Researcher: Which surface of the target, a bacterial ABM domain-containing protein, does this 70-residue minibinder cover?

The target sequence is MDQICLVVPVQPGKSDDAREFMDELEKSRMADYAASEERIGITKEVWFLAGTPGGDTLVAYIESDDFGEALTRFSGSQNDFDLWFKQRLADSTGVDLNNPPEMTLPELLSSYSSELSVA

The starting binder is SEELRRLEREAEEVQRQATTEDQRYYIQELVTFMEAQLAAAKTDEQREKVLRMYINAMRRALENWRKLAQ

Structure prediction before any mutation:
Amino acid sequence: MDQICLVVPVQPGKSDDAREFMDELEKSRMADYAASEERIGITKEVWFLAGTPGGDTLVAYIESDDFGEALTRFSGSQNDFDLWFKQRLADSTGVDLNNPPEMTLPELLSSYSSELSVA
Amino acid sequence: SEELRRLEREAEEVQRQATTEDQRYYIQELVTFMEAQLAAAKTDEQREKVLRMYINAMRRALENWRKLAQ
């Protein structure tokens, strides 16, 4: 299982667009979002908006069995929802996931989860 | 490659267009991520993709700042 952190600066003046994008994911597009995540193999995805002196930054925490494969599948997808997602991310941040470069991801240093009894 | 050098010059040119401290901070954040990706890249083709992505991000930021100033 891959545990991934993404850090993507938000384009100037686009923080409200980023909030709307994420709100739409949870409200009007959740069924499409879930189907997309299942197609590409992402099992958890959490988005945060963090402030910096230069502006806001989107931060994502993602769990996937193979994030490299998930990104490859998503990048190549022509599904209408996936195209919409990629366009909204590009509008908010300038990142174009249709032609992603090789990614250097943040290094995972430590993780903790509250323990449940062995099932 | 000749395209790689062209993109490197273009990236430097775009960076110079930031005029305020906050704009320079934002651009420097993008450059920091760009440089990390360039260092990890294994081929010139991969480096060119990284440069194109961040040049686009920086150009869009400059345009958005112009719109906000209106």

Modeller: Mostly loops, plus some strand and helix. The binder's second helix lies against the target's V7, P9, P53, G54, M103 and T104, and its third against Q11 to G13, A90, G94 and P101. Every structure here, and every gain, loss or lack of change, is computed rather than measured.

Researcher: A script picks edits to the incumbent, the best binder so far. What about A36E with L68Y? The binder's A36 grazes the target's T104, and L68 rests on P12 and G13.

Modeller: Computed binding goes down sharply, and no reliable pose emerges. A new charge or a bulky ring may fit poorly, but the pair cannot be separated.

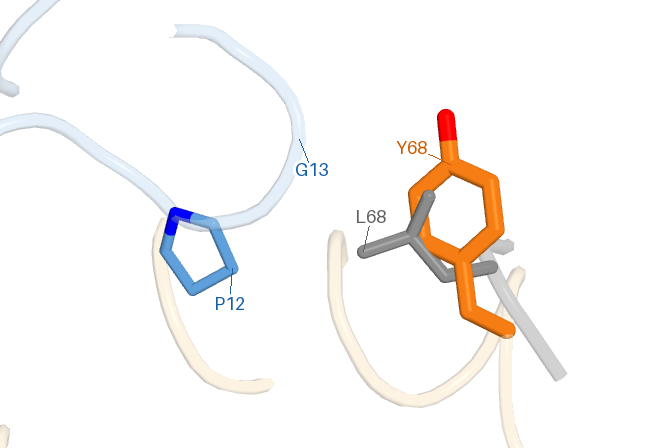
L68Y near target P12 and G13, overlaid on the earlier pose, with the old side chain gray, the new one orange and target residues blue. Throughout, dashed lines are the polar contacts of just the one model drawn; only those that persist from model to model count as bonds in the text.

Researcher: And R60I with W65H? R60 hydrogen-bonds to the target backbone at A90 and D91, while W65 lies against P12.

Modeller: That design is much less likely to bind, by the model, and its placement is uncertain. Isoleucine cannot make those side-chain bonds, and histidine offers proline a smaller, more polar face. Either could matter.

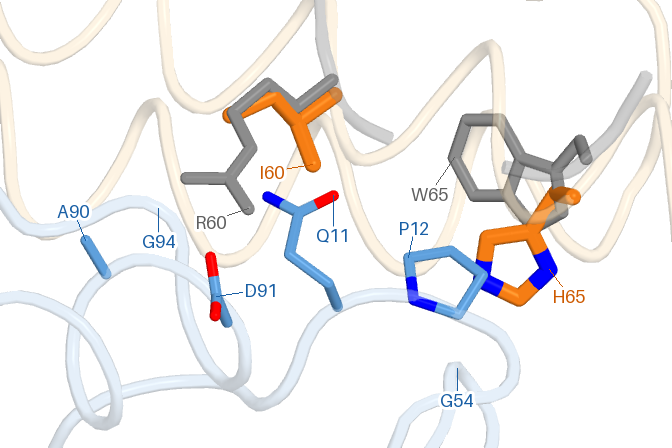
R60I and W65H overlaid on the earlier pose, near target Q11, P12, A90 and D91.

Researcher: What does L68F do alone, at the leucine covering the target's P12 and G13?

Modeller: Computed binding falls a long way, again without a dependable pose. This tight loop probably accommodates leucine better than a rigid aromatic ring, which would also fit the tyrosine result.

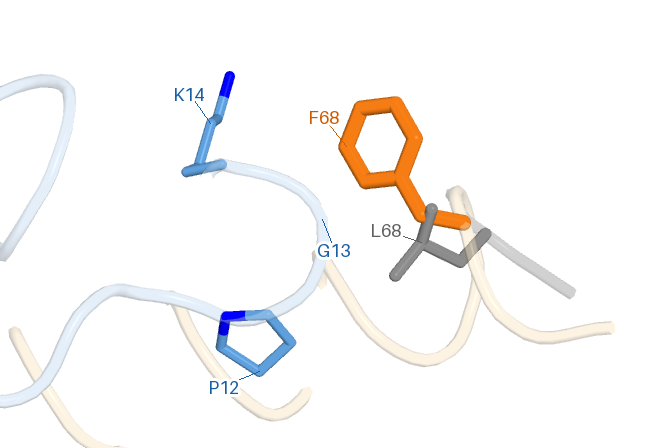
L68F beside target P12, G13 and K14.

Researcher: Take K49R with W65F. The lysine leans on the target's P101, and the tryptophan on P12.

Modeller: Computed binding goes down. Charge and aromatic character are preserved, yet the pose is too uncertain to offer an explanation. The starting design remains the incumbent.

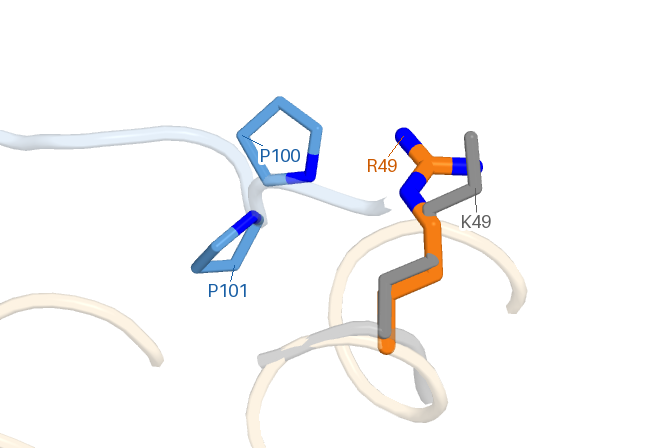
K49R near target P100 and P101.

Researcher: How about Q37N with R60K? Q37 touches the target's M103 and T104, hydrogen-bonding to the backbone and side chain of T104. R60 bonds to the backbone of A90 and D91.

Modeller: Computed binding goes up, and both edits enter the incumbent. N37 keeps the M103 contact and both bonds to T104, while K60 only brushes Q11, A90 and G94. The arginine's bonds therefore seem dispensable. A shorter amide may hold T104 with less flexibility to lose, though neither edit can take sole credit.

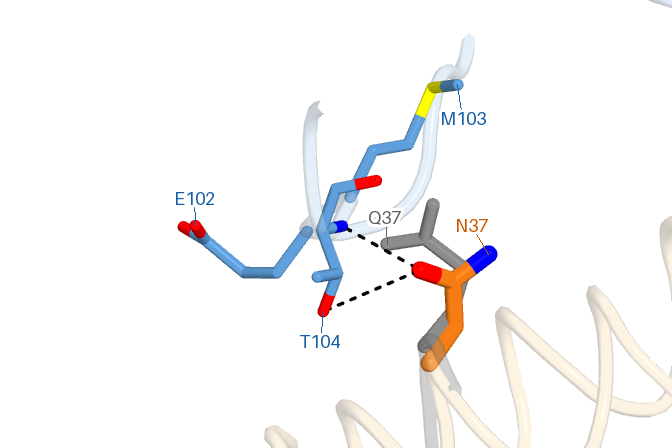
Q37N beside target E102, M103 and T104.

Researcher: What happens with M53F, where the methionine sits against the target's P101?

Modeller: Computed binding holds steady, so the incumbent stays. The ring reaches V95 and M103 as well as P101. That hydrophobic patch appears to have room for it, but extra contact does not automatically bring a gain.

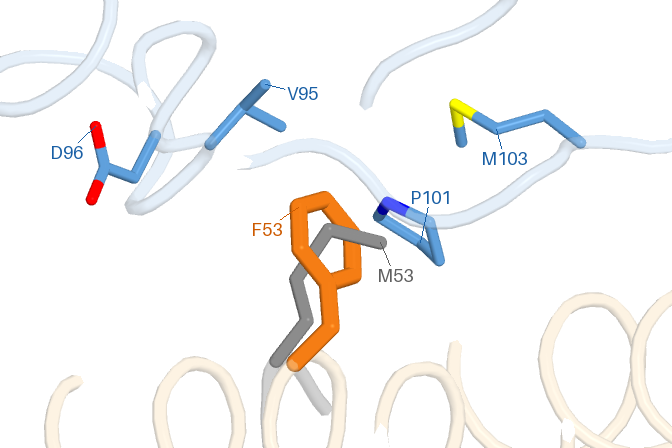
M53F among target V95, D96, P101 and M103.

Researcher: And F33K? The phenylalanine covers the target's V7 and P9.

Modeller: The model makes this design far less likely to bind and cannot place it with confidence. Pressing a charged amine against valine and proline probably costs hydration without supplying a compensating partner.

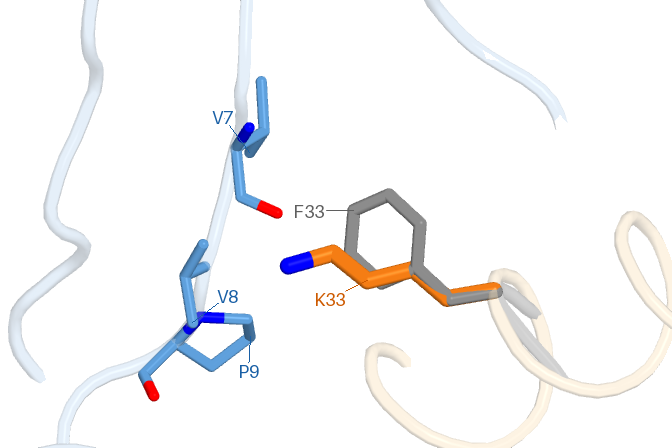
F33K overlaid on the earlier pose, beside target V7, V8 and P9.

Researcher: Consider E29V with N37Q. E29 skims the target's P9, T52 and T57, and N37 touches M103 and bonds to T104.

Modeller: There is a large drop in computed binding, with no trustworthy pose. Glutamine was compatible with the starting pose, so suspicion falls partly on valine, whose branching suits helices poorly. Neither edit is isolated, however.

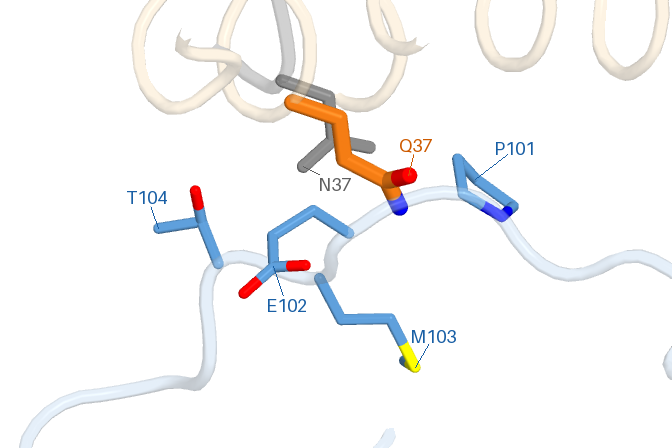
N37Q near target P101, E102, M103 and T104.

Researcher: What do K49R and W65F do on this incumbent? K49 now bonds to the target's P100 backbone besides touching P101, and W65 still meets P12.

Modeller: Computed binding is about level, and the edits are not kept. R49 retains P101 but lacks the backbone bond, while F65 still covers P12. The smaller ring seems able to fill that role here, though the contacts don't explain why the pair fares differently than before.

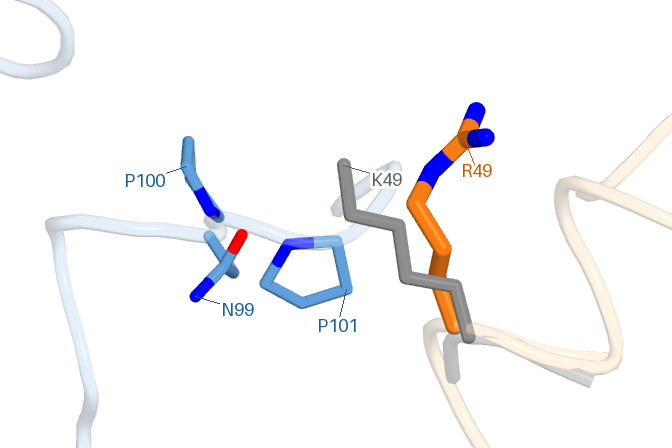
K49R beside target N99, P100 and P101.

Researcher: Next is E29L with F33Y. E29 lightly touches the target's P9, T52 and T57, and F33 lies over V7 and P9.

Modeller: This design is less likely to bind, by the model. L29 settles against P9 and Y33 keeps the phenylalanine's partners, but the binder's N37 loses its bond to the T104 side chain. Added bulk near P9 may shift the helix enough to disturb that bond.

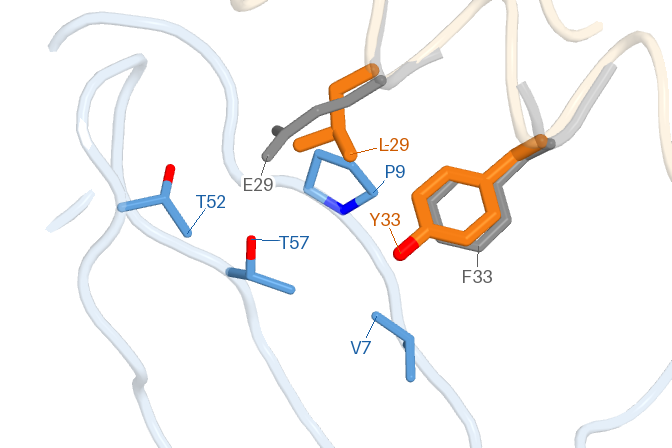
F33Y and E29L near target V7, P9, T52 and T57.

Researcher: What about A57M? The alanine's backbone hydrogen-bonds to the target's Q11.

Modeller: Computed binding goes up substantially, making this the incumbent. M57 keeps the backbone bond and extends onto G94 and V95. Glycine leaves a surface open to close approach, and a flexible, nonpolar methionine probably fills space that alanine left empty. This single edit owns the gain.

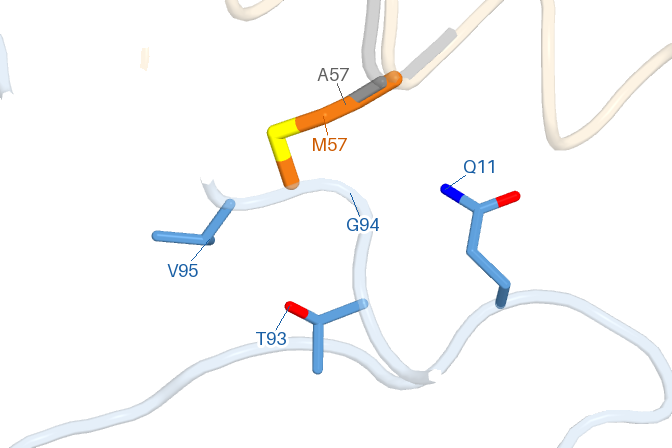
A57M among target Q11, T93, G94 and V95.

Researcher: With M57 in place, how does M53F fare? M53 still contacts the target's P101.

Modeller: The model finds it about as likely to bind, so it is not adopted. F53 touches V95 and P101, and the binder's Y54 now meets M103. Once more the ring seems tolerated without adding much.

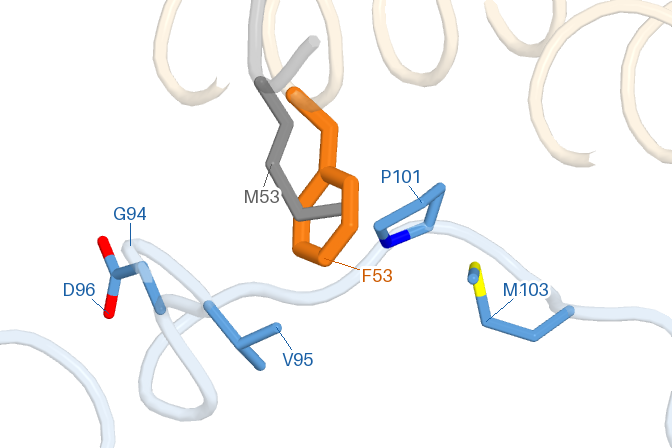
M53F near target G94, V95, D96, P101 and M103.

Researcher: And D22I with A61P? D22 sits at the fringe of the target's P53 and G54. A61 touches P12, and its backbone bonds to Q11.

Modeller: Computed binding plunges, and the pose is unresolved. Proline lacks the amide hydrogen that a helix needs, so it could distort the segment facing Q11 and P12. The isoleucine may contribute too.

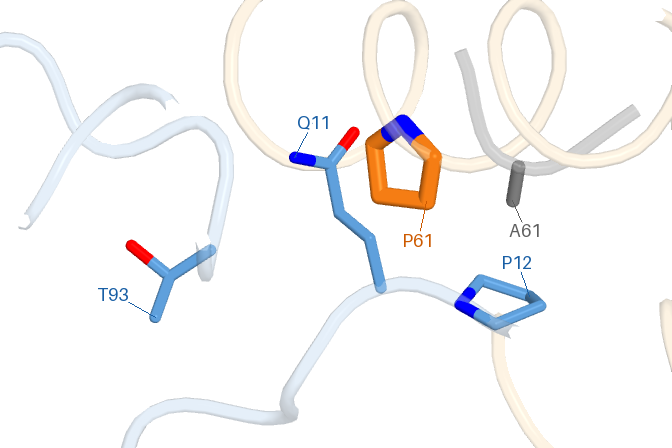
A61P beside target Q11, P12 and T93.

Researcher: Suppose F33Q comes with M53F. F33 rests on the target's V7 and P9, and M53 on P101.

Modeller: This design is more likely to bind, by the model, and both edits are carried forward. Q33 hydrogen-bonds to the V7 backbone, and F53 covers V95 and P101. The binder's Y54 also gains contact with M103, and its N56 a bond to the G94 backbone.

M53F alone changed little on the same incumbent, which points to F33Q, at least alongside F53. A neutral amide can probably satisfy the strand's exposed backbone in a way that the rings and charged lysine do not.

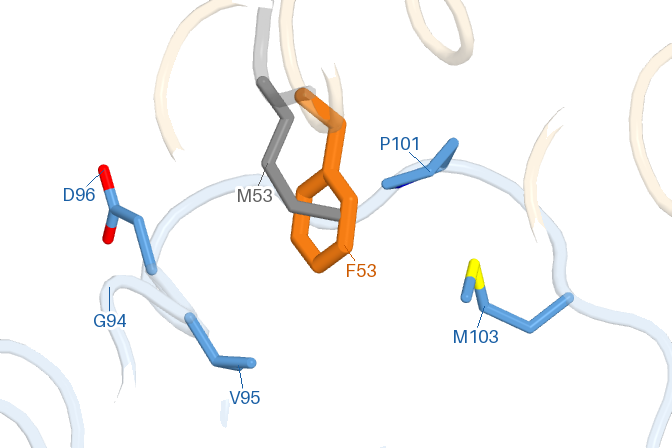
M53F with target G94, V95, D96, P101 and M103 around it.

Researcher: How do K49R and W65F behave in this setting? K49 bonds to the target's N99 and the P100 backbone and touches P101. W65 lies on P12.

Modeller: Computed binding goes down steeply. R49 keeps P101 and forms a salt bridge with E102, but both hydrogen bonds disappear, as does the binder's V50 contact with P101. F65 still meets P12. An exposed salt bridge may be poor compensation for lysine's hold on the loop, although the ring change could share the blame.

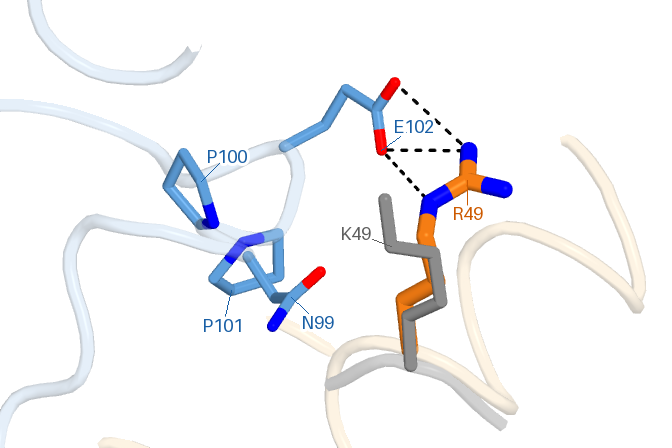
K49R alongside target N99, P100, P101 and E102.

Researcher: What about Y26Q? The tyrosine touches the target's P9, V10, P12 and G54, and bonds to the V10 backbone.

Modeller: By the model, the design is far less likely to bind. It adopts a different pose, with Q26 making no consistent target contact. Tyrosine probably anchors the binder by combining a broad face against the prolines with a hydroxyl for the backbone, and glutamine lacks that shape.

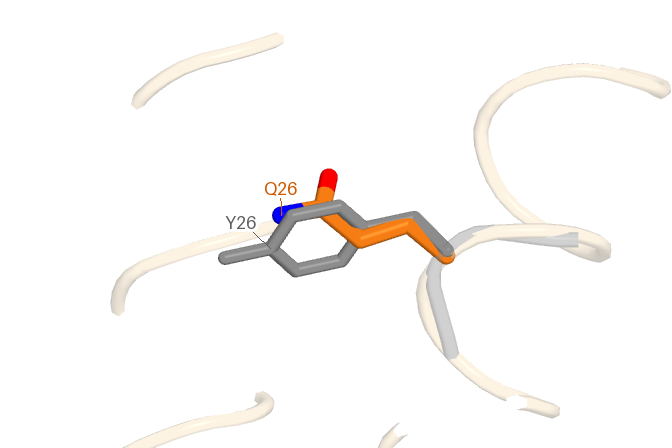
Y26Q with the old binder overlaid on the new pose, where no target residue is close enough to draw.

Researcher: And K49T with L68I? K49 holds the target's N99, P100 and P101, while L68 spans P12 and G13.

Modeller: Computed binding declines. T49 touches only P101, and I68 only P12. The binder's N37 and Y54 also lose M103, and its V50 loses P101. Threonine is probably too short for lysine's bonds, and isoleucine's branching may draw it away from G13, but their effects cannot be separated.

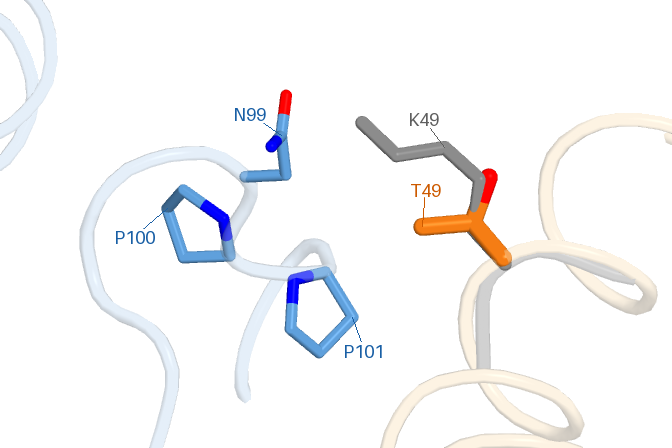
K49T near target N99, P100 and P101.

Researcher: Which design is best overall?

Modeller: The incumbent carrying F33Q, Q37N, M53F, A57M and R60K. Its computed binding is far above the start, and its interface is confidently predicted.

Its sequence is SEELRRLEREAEEVQRQATTEDQRYYIQELVTQMEANLAAAKTDEQREKVLRFYINMMRKALENWRKLAQ

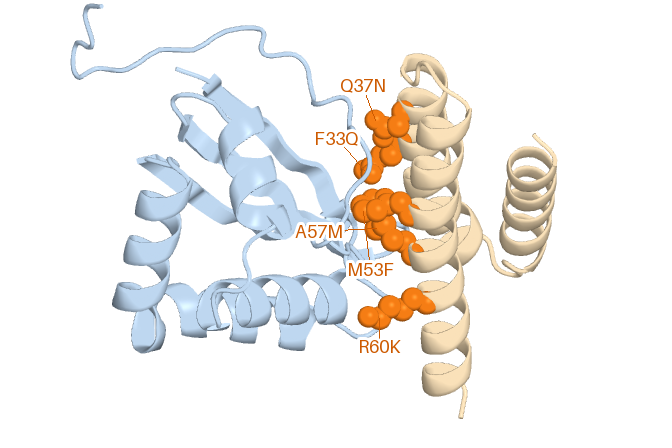
The final complex, with the target pale blue, the binder pale orange and side chains that differ from the start as orange spheres.

Researcher: What does this target want from a binder?

Modeller: The predictions favor nonpolar cover for its proline-rich loops, with well-placed hydrogen bonds to exposed backbone. The clearest cases are the binder's Y26, against the target's P9 to P12, and M57, against G94 and V95. They also favor a neutral amide at binder position 33 for the V7 backbone, and leucine at 68 over P12 and G13. Methionine and phenylalanine both suit 53.

With less certainty, because the edits came in pairs, they favor the binder's N37 for the target's T104, K49 for N99 and P100, W65 for P12, and K60 beside Q11 and G94. Avoid lysine at 33, glutamine at 26 and aromatic rings at 68, and be wary of proline at 61, within the helix that faces the target's Q11 and P12.